# Reading a minibinder's interface with UDP-glucose 4-epimerase

The target is a bacterial UDP-glucose 4-epimerase, an enzyme that interconverts UDP-glucose and UDP-galactose.

Target sequence: MRIIFTGLTGFVGKNLRQHLISKSNKVIPLSLRSGDYQLDNTADAIIHLAGKAHDTKNSSDDNEYYRVNTDLTIALFDKFLQSDIKDFIFFSSVKAAADSVEGTLTEDSKANPQTAYGKSKLKAETYLLSKQLPSNKRLIIIRPCMIHGEGNKGNLNLLYQVVKYNVPWILAAYENRRSFISIDNLNYVVYEILNHPKIPSGIYNIADDKPMSTNGLISLIAESINKKPRLLKIPKFAISQMAKIGDKAHLPLNTERLQKLTESYVVSNQKIKQSLGIDTLPLTVEQGLTKTIKSFDK

Its binding site is a largely hydrophobic surface of helices and loops, edged with positive charges. The binder has 73 residues, forming three helices and a tail.

Starting sequence: MTDEEKVELLARLLQRLLELQNSGRLGDPAVRQEIAEVTEAIAATLADLFGGAELFEEHWDIFIKFFGDDGDN

The binder's first helix lies along target residues L232 to I245, its second reaches the target loop around P168, and its third covers target L159, W169 and L261.

All structures and shifts in binding here are computed, not measured. Each mutant is compared with the parent, the best design so far.

## I64M

What does methionine do at position 64, in the third helix?

Prediction: I64M scores about level with the parent. Methionine keeps isoleucine's contacts with target R257 and L261 and also reaches K260, while binder W60 loses a hydrogen bond to the target backbone. I64 stays.

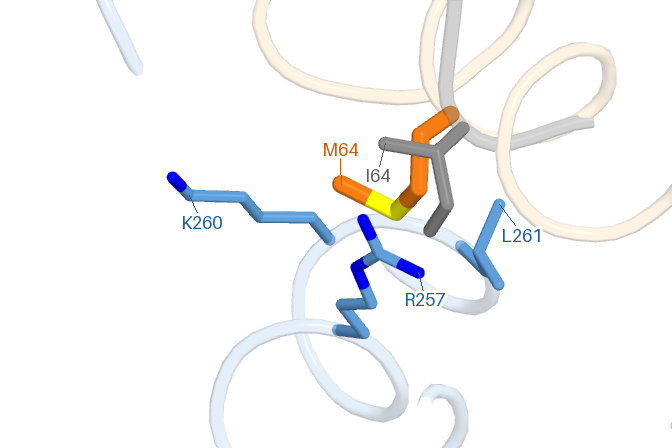
I64M beside target R257, K260 and L261, with the old side chain gray, the new one orange and target residues blue. Here and below, any dashes link polar atoms that lie close in one sampled model; the text counts only contacts that most of the models share.

## F66V and F67L

What if two neighboring phenylalanines in the third helix shrink?

Prediction: F66V with F67L is expected to enhance affinity. V66 still touches target N155 and L159 but leaves M146, L156 and L217. L67 keeps target W169, T214 and L261 but leaves R178. Smaller side chains may fit more comfortably, though the contacts don't explain the gain. Both changes carry forward.

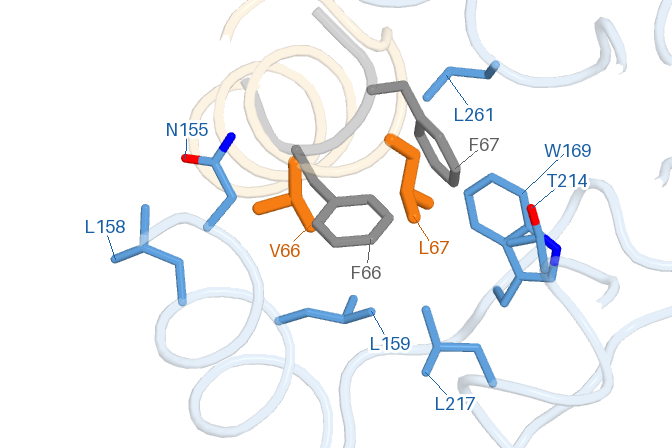
F66V and F67L among target N155, L159, W169, T214 and L261.

## L49D

How does aspartate fare at position 49, in the second helix?

Prediction: L49D scores far below the parent. Leucine rests against target L232 while its backbone hydrogen-bonds to target R230. The mutant cannot be placed reliably, so its contacts are unknown, but a charge plausibly suits this greasy spot poorly. L49 stays.

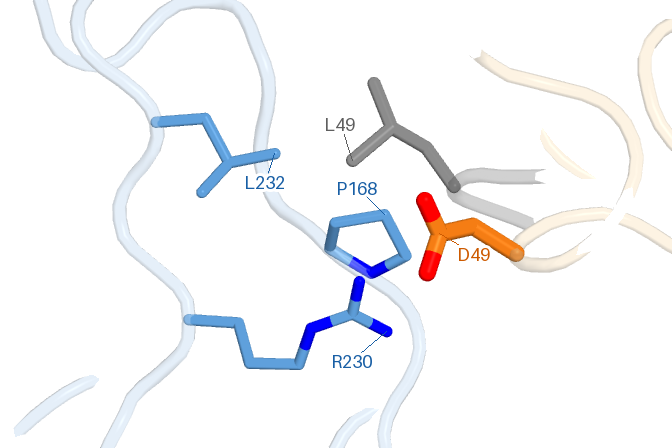
L49D overlaid on the parent's pose, near target P168, R230 and L232.

## L49E and D61E

What about glutamate at both 49 and 61?

Prediction: L49E with D61E is predicted to bind far more weakly. E49 forms a salt bridge with target R230 and touches P168, but abandons L232. Binder K6 also ends up near the like-charged target R230. In the third helix, E61 preserves the salt bridge to target R257, so losing the leucine is the likelier cause. Neither change is kept.

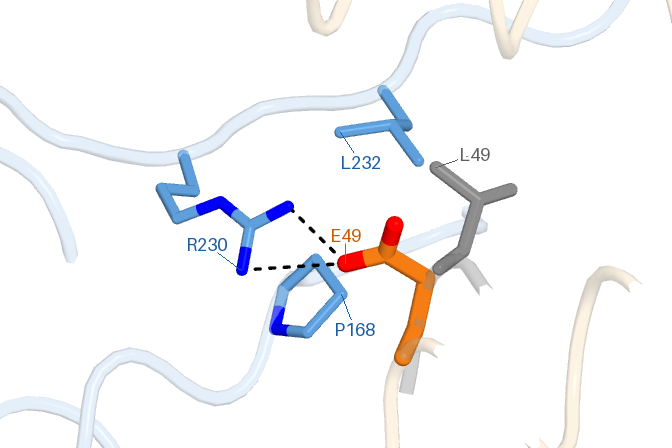
L49E with target P168, R230 and L232.

## I64M alongside V66 and L67

Does methionine behave differently beside these smaller neighbors?

Prediction: I64M leaves expected affinity about the same. It again adds target K260 to R257 and L261, while binder L67 loses touch with target L261. The parent stands.

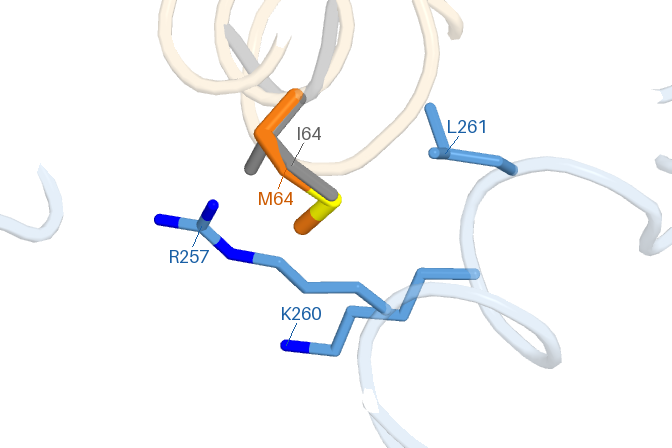
I64M against target R257, K260 and L261.

## D70G

What happens when tail position 70 loses its side chain?

Prediction: D70G scores much like the parent. Aspartate touches target T56, whereas glycine only grazes target K95 and R178, suggesting that the original contact is worth little. D70 remains.

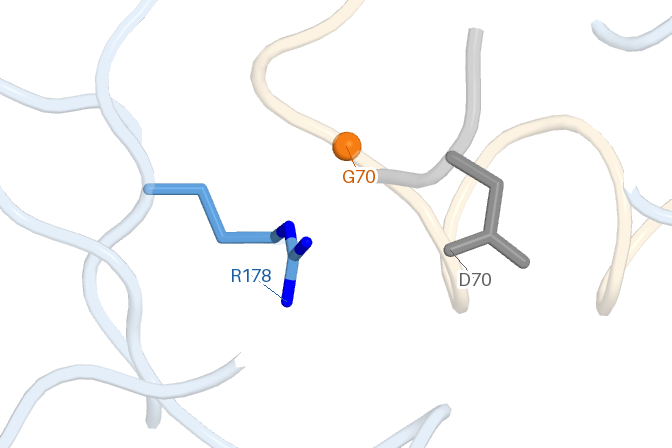
D70G near target R178, with the parent overlaid on the mutant's pose.

## L14S

What does a small, polar serine do at position 14, in the first helix?

Prediction: L14S is predicted to bind far more tightly. Leucine touches target A238, Q241 and M242, and serine only A238. But binder L10 and I42 now reach target M242, and binder T39 meets target I245. Leucine may act as a wedge, whose removal lets two binder helices settle against the target. This mutant becomes the parent.

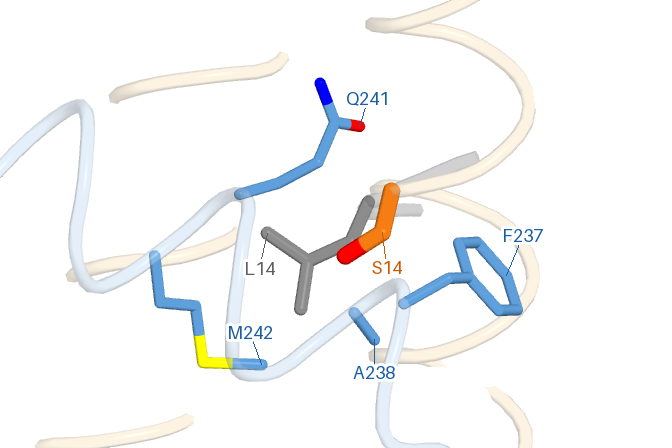
L14S facing target F237, A238, Q241 and M242.

## S14I

And isoleucine at the same position?

Prediction: S14I is expected to reduce affinity sharply. Isoleucine regains target Q241 and M242, but binder L10 loses target M242, and binder L17 and T39 lose target I245. This supports the wedge idea: one bulky residue can gain contacts at its neighbors' expense. S14 stays.

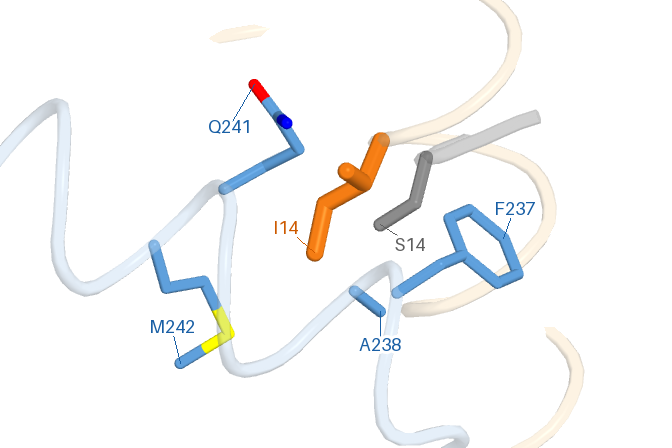
S14I facing target F237, A238, Q241 and M242.

## V7T and F56W

How about threonine in the first helix and tryptophan in the third?

Prediction: V7T with F56W is predicted to bind about as well as the parent. T7 keeps target I234 but loses L232, while W56 adds target L251 to the existing P252 contact. The effects may be small or may cancel. Neither change carries forward.

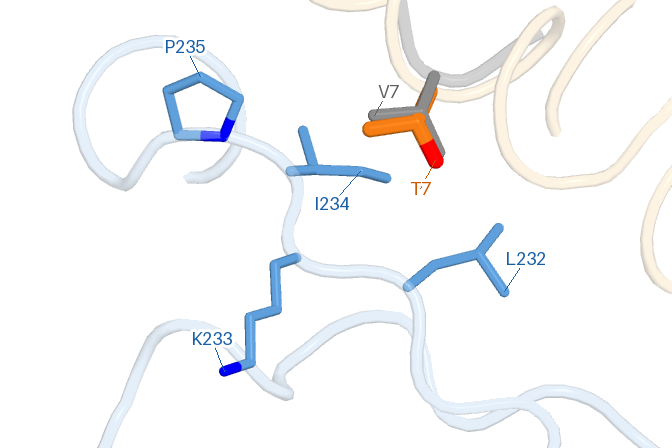
V7T beside target L232, K233, I234 and P235.

## L17F and D69N

What comes of adding a ring to the first helix and removing a tail charge?

Prediction: L17F with D69N scores roughly even with the parent. F17 meets target I245, as leucine does. N69 trades target T56 and a salt bridge with K260 for hydrogen bonds to target K95, D99, K260 and E263. Exposed hydrogen bonds compete with water, which may limit their value. The parent is unchanged.

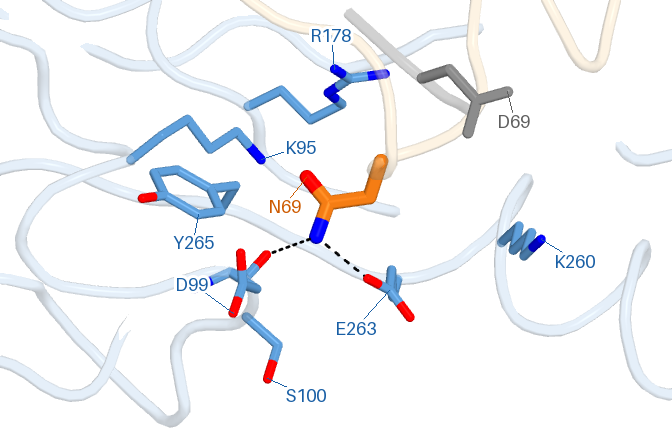
D69N near target K95, D99, K260 and E263, with the parent overlaid on the mutant's pose.

## H59I and D70E

What if position 59 turns hydrophobic and the acid at 70 lengthens?

Prediction: H59I with D70E makes little difference to predicted binding. In the third helix, isoleucine takes over histidine's contact with target V167. D70 only brushes target K95 and N155 in this parent, and E70 finds no lasting partner. Neither is adopted.

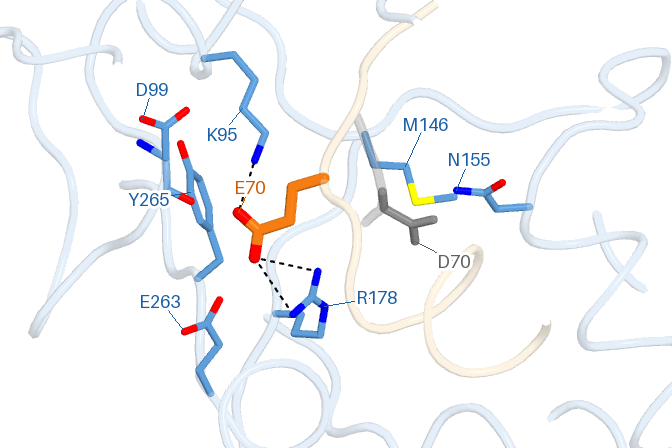
D70E with target K95, N155, R178 and E263.

## F50Y and I64M

What happens when a second-helix phenylalanine gains a hydroxyl, alongside methionine at 64?

Prediction: F50Y with I64M is predicted to bind better. Tyrosine preserves the ring's contacts with target V167, P168 and I170 and adds a hydrogen bond to the P168 backbone. M64 again adds target K260. Since I64M alone is neutral on earlier parents, tyrosine is the likelier contributor, although it is not tested alone. Both changes enter the parent.

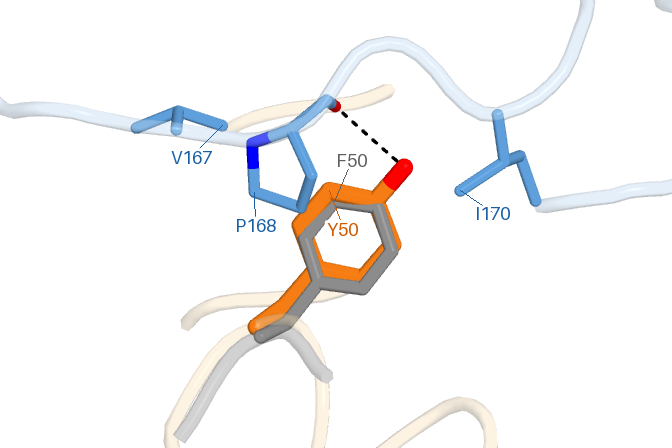
F50Y against target V167, P168 and I170.

## F63Q and D69M

How do glutamine in the third helix and methionine in the tail fare?

Prediction: F63Q with D69M scores below the parent. F63 nestles among target L159, V162, W169 and L261. Glutamine keeps only W169 of these, and hydrogen-bonds to the target P168 backbone. M69 leaves target T56 for R178, K260, E263 and Y265. The new contacts probably cannot repay the loss of a ring from a hydrophobic pocket. Both changes are dropped.

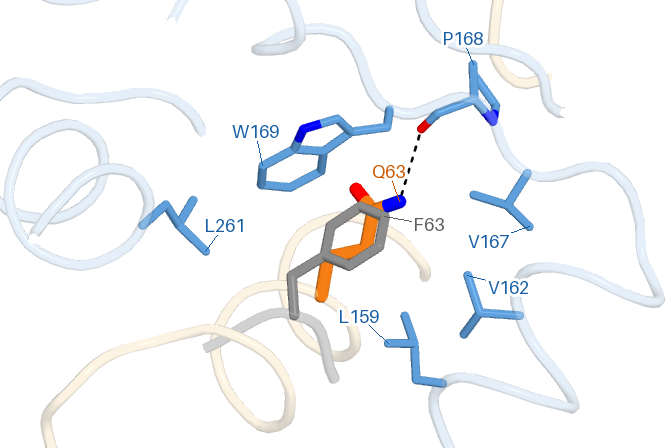
F63Q among target L159, V162, P168, W169 and L261.

## F56M and W60F

What if two third-helix aromatics become methionine and phenylalanine?

Prediction: F56M with W60F leaves predicted affinity essentially unchanged. M56 still meets target P252. F60 loses target L171 but retains I170, P252, L253 and L261, so a smaller ring seems to do most of tryptophan's job. The parent stands.

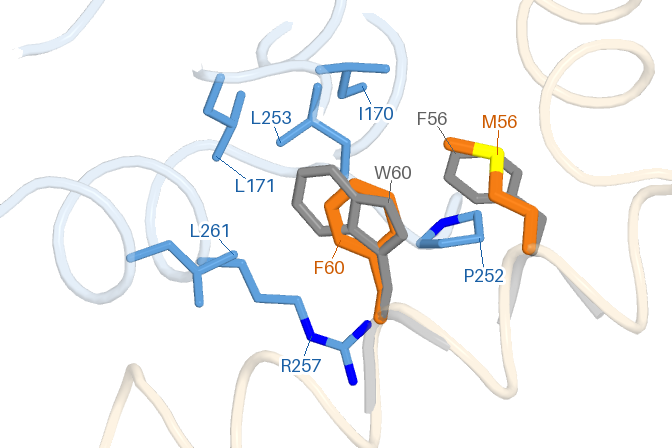
F56M and W60F near target I170, L171, P252, L253 and L261.

## H59I and W60I

What about isoleucine at both 59 and 60?

Prediction: H59I with W60I is predicted to bind worse. I59 keeps target V167. I60 touches target P252 and R257 but gives up I170, L171, L253 and L261. H59I appears in an earlier neutral pair, which points to position 60, where a short, branched side chain probably cannot span what a ring covers. Neither change is kept.

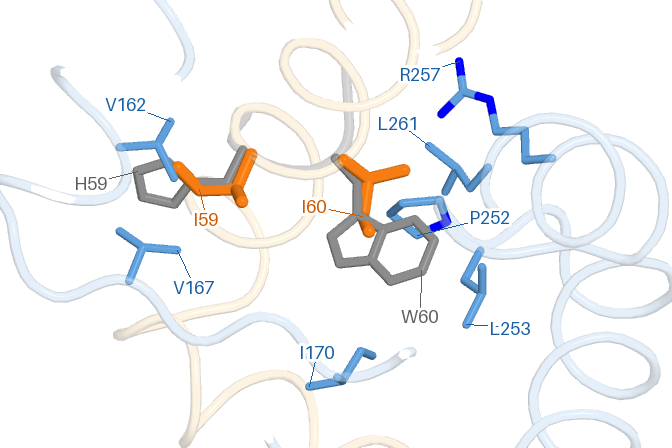
H59I and W60I with target V167, I170, P252, L253 and R257.

## L67F and G71S

What follows from restoring phenylalanine at 67 and putting serine in the tail?

Prediction: L67F with G71S scores on a par with the parent. F67 keeps leucine's contacts with target W169, T214 and R178 and adds L159 and L217, while binder K65 and V66 lose target L158. S71 skims target H54, T56 and N155, whereas glycine has no stable partner. Position 67 seems to accept either side chain. Neither change is adopted.

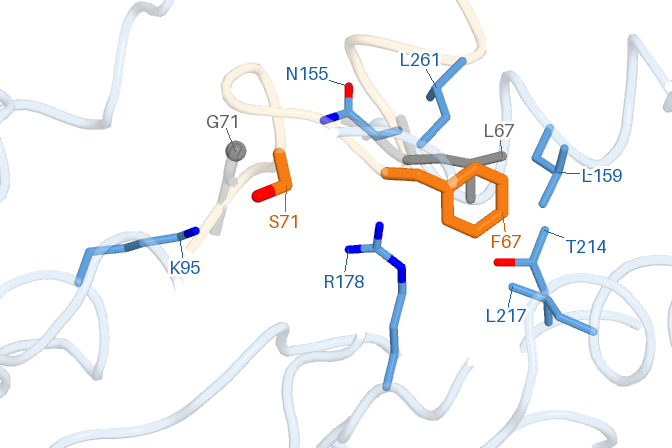
L67F and G71S near target N155, L159, R178, T214 and L217.

## What this target wants

The best design carries L14S, F50Y, I64M, F66V and F67L. It is predicted to bind far more tightly than the start, with a confidently modelled interface.

Final sequence: MTDEEKVELLARLSQRLLELQNSGRLGDPAVRQEIAEVTEAIAATLADLYGGAELFEEHWDIFMKVLGDDGDN

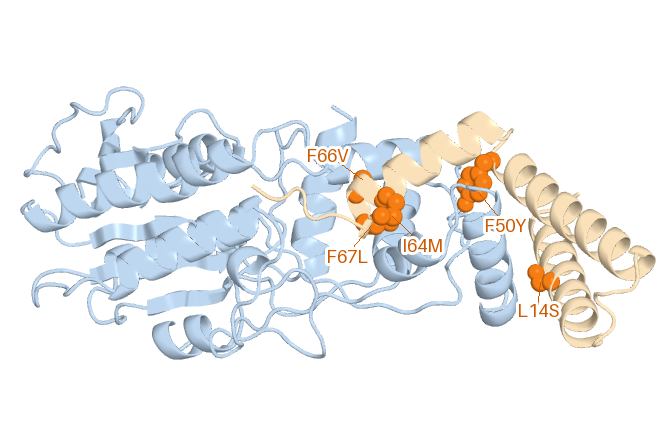
The final complex, with the target pale blue, the binder pale orange and side chains that differ from the start as orange spheres.

The predictions favor an aromatic core on the binder's third helix: tryptophan or phenylalanine at 60, spanning target I170 to L253, and phenylalanine at 63, beside target L159 and W169. Nearby, valine at 66 paired with leucine at 67 is preferred to two phenylalanines, while 64 accepts isoleucine or methionine.

On the second helix, they favor leucine at 49 against target L232, and probably tyrosine at 50, which adds a hydrogen bond without sacrificing packing. On the first, they favor a small residue such as serine at 14, apparently leaving room for its neighbors to reach target M242 and I245.

They argue against bulk at 14 and acids at 49 and, from paired changes, against losing the rings at 60 and 63. Extra contacts in the tail bring no evident gain in predicted affinity.